Mutating an antibody Fv against a bacterial MaoC family dehydratase

The target was a bacterial MaoC family dehydratase: MKSKKTFGVNLDKIQIGMQESYSCIITEEQVVKFAELSGDKNPIHLDEQYASKSRYKKRLAHGLFCASFFSAMFGTKLPGEGCVYANQKLYFKRPIYIGDMVEASIEVLKIDYAKKKVIFKTICRVKNKIAIDGEAEIFIP

The starting Fv, numbered sequentially along each chain, was: VH: QVQLVESGAEVKKPGSSVKVSCKASGGTFSRYVISWVRQAPGRGLEWMGRFIQNKGKANYAQNFPGRVTITADKSTSTVYMELRSLTSDDTAVYYCARQESAPGAGVWGQGTMVTVSS VL: AIRMTQSPSTLSASVGDRVTITCRASQTVEKYLAWYQQKPGKAPKLLIYDAKKLHSGVPSRFSGSGSGTEFTLTISSLQPDDFATYYCQQNWSSKQFTFGQGTRLEIK

A model of the two together, with the target as the first chain:
């Protein structure tokens, strides 16, 4: 395990076009745990019989659970430790189902050096189609 | 303050390749994202790709599949664009352009004329 | 790729006129649109980024507006130096940062 650094993120190391990604298969266990943690126990996520009668026909992962992968990347990869997740716009374009392979990605769109803010494009894809779109504002104290 | 200076004009035969250089001065080279944009005579601007120096990676436009390579040499503050398998349709002025903090390209090289003829 | 369509293709105007050039994207590009001016034999110059922010040193008679799929560049009082070709470019999709086909602004 790397020794902890006390400096936090160096804004000078961040550049437009930098990207990070994270992929995982959405599991039933993850969705159940997120429902318990968040309190969002809507049967569309948890009850297969209920979901089978919906327009989606199968249980959905919570959109916010899938979007949480952006937070993991911001805090551990880019910019990394010490950044502040200040703002997020999300557009939920397509459903994400239990069993789907989700690719979450972040890309630096612009940097305000004076205000120490970085704007990221945030996207989740399933089968190369955008399921979640949006942008985030990250502050680097 | 920031300047981009491109290599000189070139005349090439079909089927060959060309490598244009773009030397940067001023500013902090490690922050530059260098894009390449071309313009055929009498035509519009066409984005070709960009190089992201801190990651050592490039994004390429899909209308040049497998034909473009963009690289950088930090020791000389120079970015290179190589275009392979040239045809007469590749006759154009090739510009490098620099972004730093916003998506728009605020600094441009003077352009390099590449002529492809037999 | 996101297609960018400018209108008009050619515009004739006189010094002092107010002119407007439009740019339409085939899908949303949010606010990530730039405008460039290009004179013959010269590299393009950035005028506007993020749809409406003036680049350093650009005269205030230039302004940009719009978001999503429709954008405009306006010159409030045309000057002799403004006769040029204008391009929009979307900076949203890193797959290909597409330019519009250009608008040639000519002296009447």

All structures and binding effects described here were predicted computationally, not measured.

The first variant carried light-chain D50Y, and its predicted binding verdict against the starting design was unfavorable. The aspartate in CDR-L2 had formed a salt bridge with target K110. The tyrosine variant could not be placed reliably, so losing that charge pair was only a plausible explanation.

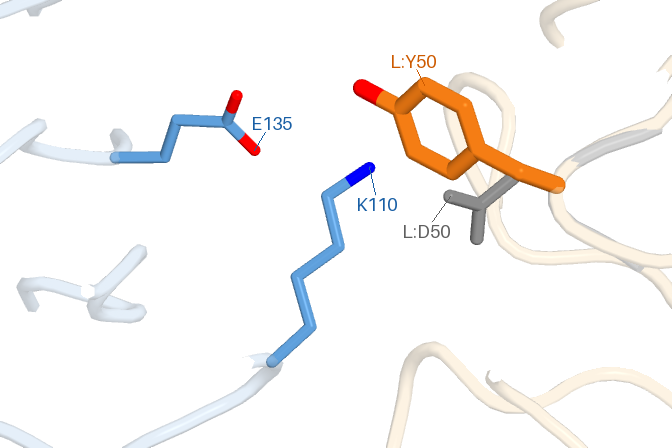
Light-chain D50Y is overlaid on the earlier pose near target K110 and E135, with the old side chain gray, the new orange and target residues blue. In every panel, a dashed line is a polar contact in that particular model; the description keeps to bonds found in a majority of the models.

Once heavy-chain K55R was made, the binder was predicted to grip more tightly, and this variant became the current lead. In CDR-H2, both lysine and arginine rested against target M18 and paired with target E20. Arginine's broader charged group may have served those same contacts better.

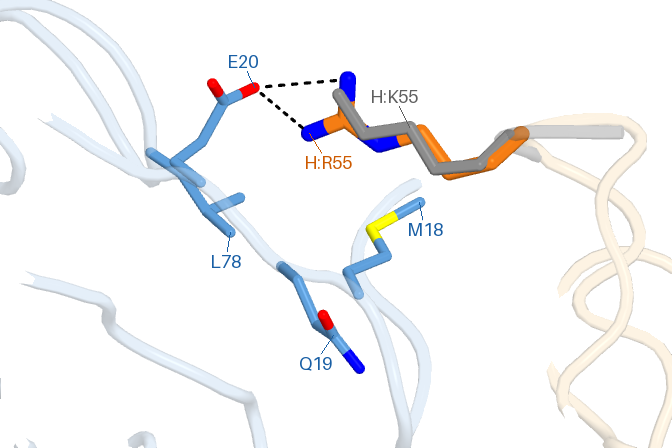
Heavy-chain K55R is shown with target M18, Q19 and E20.

For the variant combining heavy-chain I52Y and R55Y, predicted affinity fell far below the current lead's. Y52 kept the isoleucine's contact with target G17 but lost target Q15 and M18. Y55 exchanged the salt bridge to target E20 for a hydrogen bond to the backbone of target Q19, and heavy-chain R50 lost its bridge to target E107. Two rings may have crowded CDR-H2, though neither was tested alone.

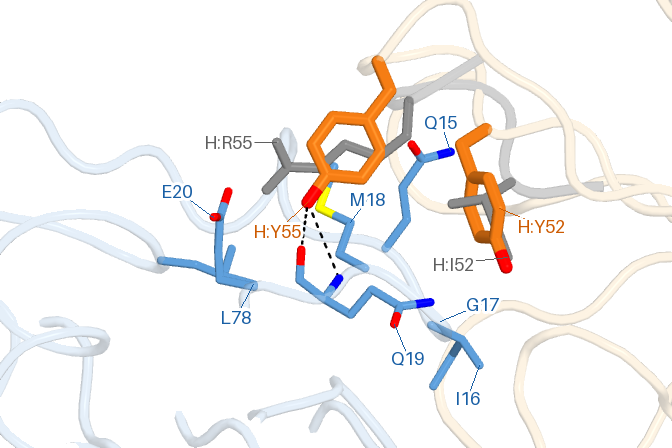
Heavy-chain I52Y and R55Y are shown with target Q15 through E20.

For heavy-chain R31Y, the computed verdict was strongly unfavorable. This CDR-H1 arginine had paired with target D12 and leaned on target Y113. The variant yielded no trustworthy pose, leaving the cause uncertain.

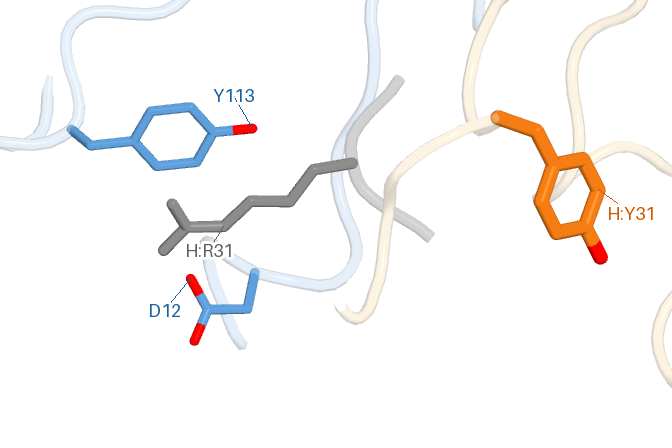
Heavy-chain R31Y is overlaid on the earlier pose near target D12 and Y113.

With heavy-chain R50Y and light-chain S94F, the binder was expected to hold far more loosely than the current lead. Both original residues had engaged target E107, the arginine through a salt bridge and the serine through a hydrogen bond. Aromatic replacements probably deprived that carboxylate of its partners, but their placement was uncertain and their effects inseparable.

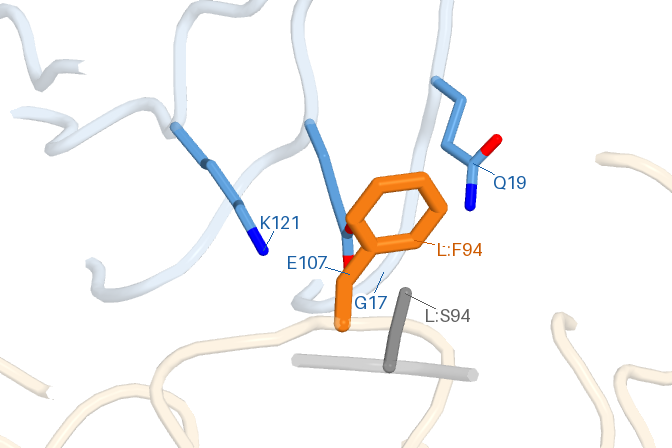
Light-chain S94F is overlaid on the earlier pose near target E107 and K121.

Predicted affinity for the light-chain D50N variant dropped steeply. Asparagine, similar in size to aspartate but uncharged, only grazed target K110, and heavy-chain P103 also lost its packing against that lysine. Together with the earlier tyrosine, this suggested that the negative charge mattered, perhaps because light-chain K31 and K53 put positive charges near the same target lysine.

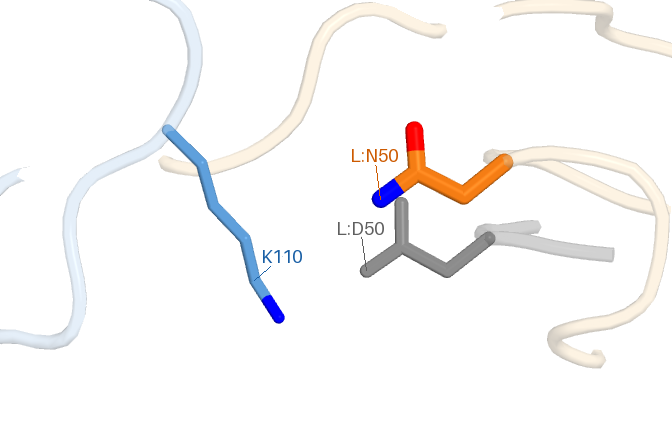
Light-chain D50N is shown with target K110.

Light-chain W92H drew a strongly unfavorable prediction. The CDR-L3 tryptophan had lain against target L109 and K121, with a backbone hydrogen bond to the latter. Histidine merely brushed target K121, I130 and D133, so its smaller, more polar ring apparently could not cover the same surface.

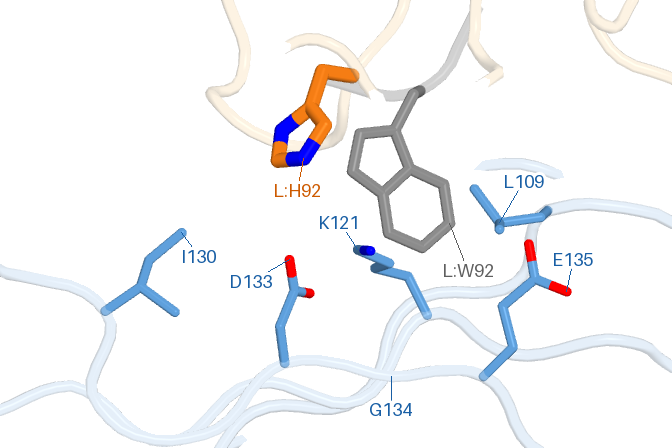
Light-chain W92H is shown with target L109, K121, I130 and D133.

After heavy-chain V33P, the modelled grip was looser than the current lead's. Proline touched target Q15 and I16 as valine had, and light-chain W92 even gained contact with target D133. The contacts did not explain the decline, although proline might have strained the CDR-H1 backbone.

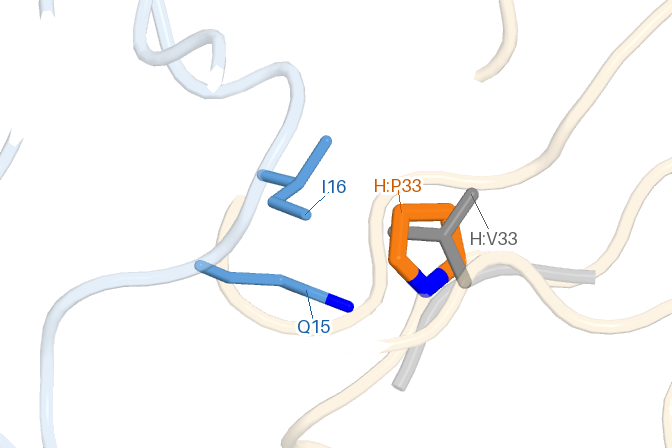
Heavy-chain V33P is shown with target Q15 and I16.

For the light-chain E30H variant, predicted affinity rose, and the mutation joined heavy-chain K55R in the current lead. The CDR-L1 glutamate had scarcely reached target Y91, whereas histidine packed against that ring and hydrogen-bonded to target D133. A ring able to donate a hydrogen bond likely suited this aromatic and acidic patch better than a negative charge did.

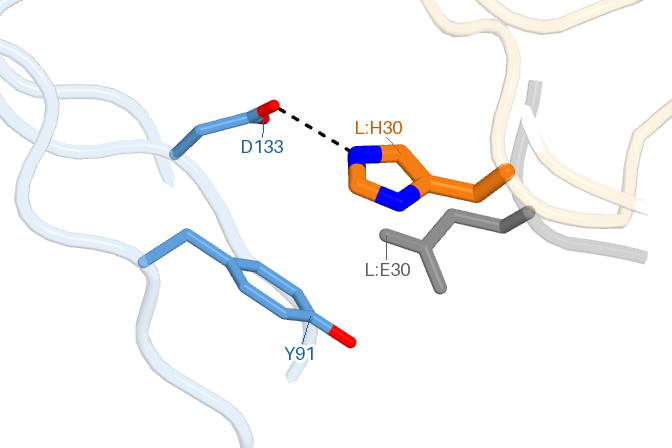
Light-chain E30H is shown with target Y91 and D133.

For heavy-chain E100L with S101T, the computed verdict was neutral, and neither mutation was kept. At CDR-H3 position 100, both glutamate and leucine only skimmed the target. Threonine preserved serine's backbone-to-backbone hydrogen bond with target I111, an interaction that needs no particular side chain. It still contacted target Y113 but no longer packed against I111, while heavy-chain R31 gained a backbone hydrogen bond to target Q15.

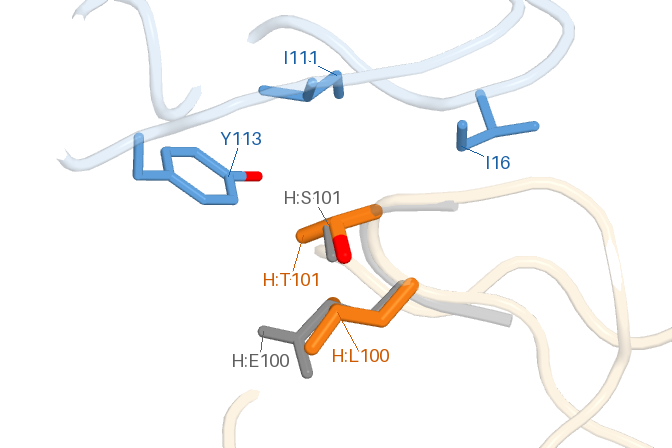
Heavy-chain E100L and S101T are shown with target I16, I111 and Y113.

Once heavy-chain Q53P was introduced, the predicted hold weakened. The glutamine's backbone in CDR-H2 had hydrogen-bonded to target Q15, and proline only rested against that residue. Proline has no backbone amide hydrogen to donate, which probably accounted for the loss.

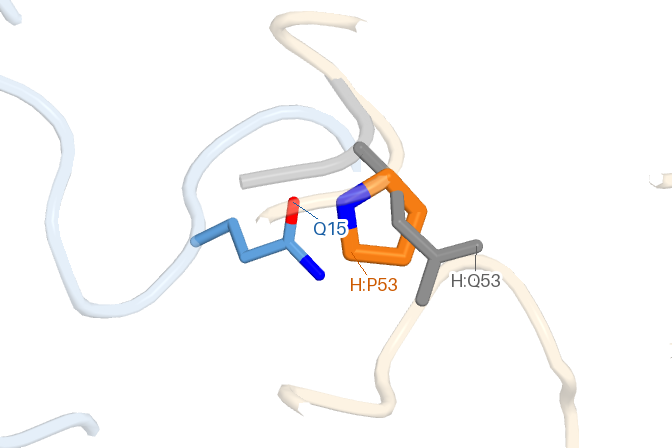
Heavy-chain Q53P is shown with target Q15.

In the variant with heavy-chain R55K and P103S, computed affinity fell sharply. Lysine kept contact with target M18 but lacked the bridge to target E20, and serine gave up most of proline's contact with target K110. Although heavy-chain A102 gained target L109, heavy-chain S101 lost its hydrogen bond to target I111 and its packing against target Y113. Lysine had already proved less favorable than arginine, and removing the proline may also have loosened CDR-H3.

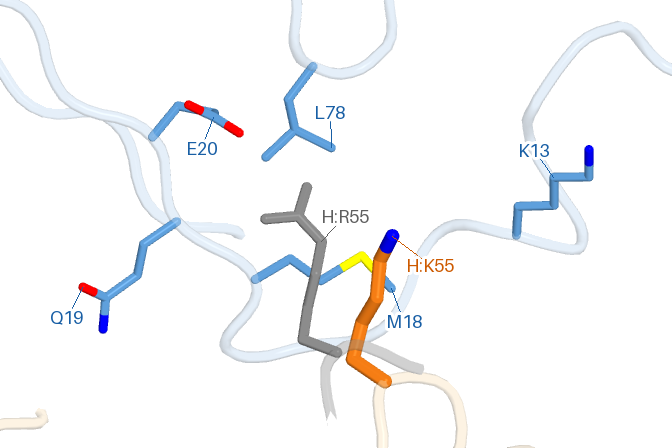
Heavy-chain R55K is shown with target M18, Q19 and E20.

For heavy-chain N54L with G104A, the predicted verdict was favorable, and both entered the current lead. Leucine gave up asparagine's hydrogen bond to the backbone of target K13 and packed against that residue instead, retaining the contacts with target Q15 and M18. Neither glycine nor alanine at heavy-chain 104 touched the target consistently. Light-chain Y32 gained packing against target K110 as heavy-chain P103 lost it, and heavy-chain R31 lost its bridge to target D12. Added nonpolar contact or a stiffer CDR-H3 could have helped, but neither mutation was isolated.

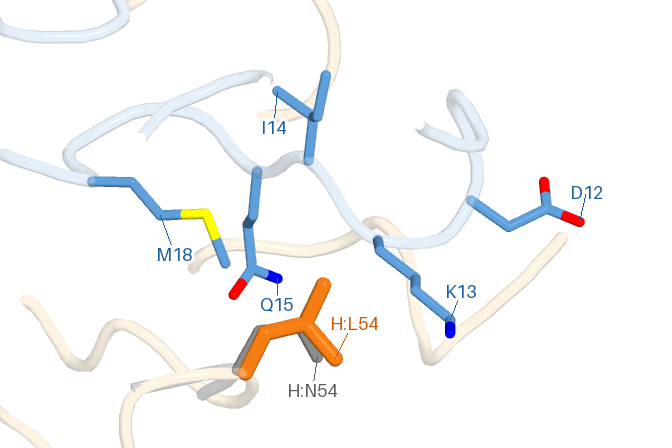
Heavy-chain N54L is shown with target K13, Q15 and M18.

With heavy-chain I52L and L54N, the binder was predicted to grip more loosely than the current lead. L52 kept target G17 but lost target Q15, and N54 lacked leucine's packing against target K13. Heavy-chain A102 also lost target K110. Reduced packing apparently outweighed the restored bridge from heavy-chain R31 to target D12, though either mutation could have been responsible.

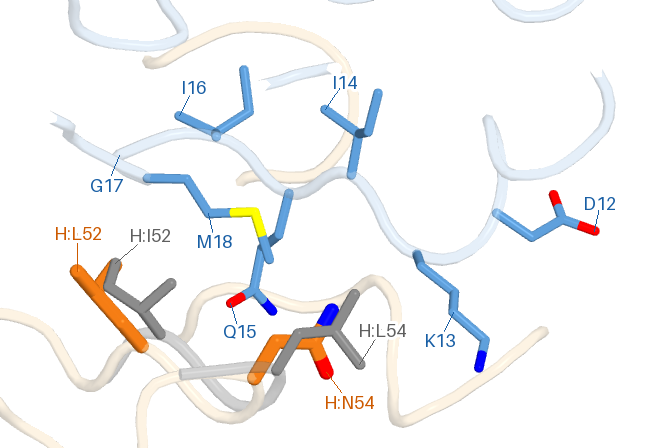
Heavy-chain I52L and L54N are shown with target D12 through M18.

The best design overall carried heavy-chain N54L, K55R and G104A with light-chain E30H, and was predicted to bind far better than the start: VH: QVQLVESGAEVKKPGSSVKVSCKASGGTFSRYVISWVRQAPGRGLEWMGRFIQLRGKANYAQNFPGRVTITADKSTSTVYMELRSLTSDDTAVYYCARQESAPAAGVWGQGTMVTVSS VL: AIRMTQSPSTLSASVGDRVTITCRASQTVHKYLAWYQQKPGKAPKLLIYDAKKLHSGVPSRFSGSGSGTEFTLTISSLQPDDFATYYCQQNWSSKQFTFGQGTRLEIK

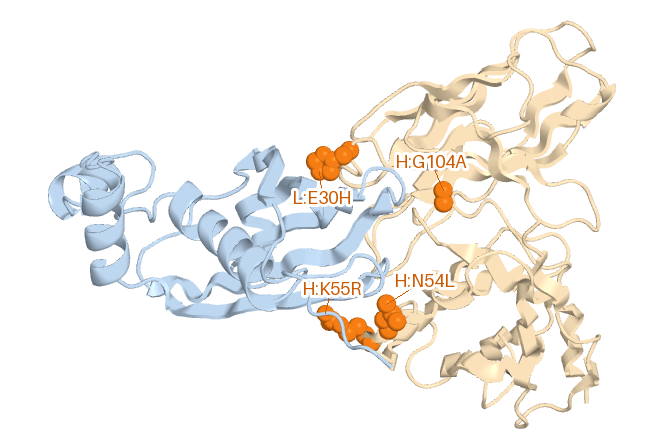
The final complex is shown with the target pale blue, the binder pale orange and the mutated side chains as orange spheres.

Taken together, the predictions favored complementary charges: arginines at heavy-chain 50 and 55 facing target E107 and E20, and aspartate at light-chain 50 facing target K110. The bridge to target D12 appeared dispensable, although heavy-chain 31 still preferred arginine to tyrosine. On the light chain, they favored a large ring at 92 over target L109 and K121, and histidine at 30 beside target Y91 and D133. On the heavy chain, they favored aliphatic V33, I52 and L54 around target Q15, with backbone hydrogen bonds to target Q15 and I111 intact. They argued against neutralizing light-chain D50, shrinking light-chain W92 or placing proline at heavy-chain 33 or 53. Less certainly, because the mutations came in pairs, they also disfavored new aromatic rings in CDR-H2 or at light-chain 94, and the loss of heavy-chain P103.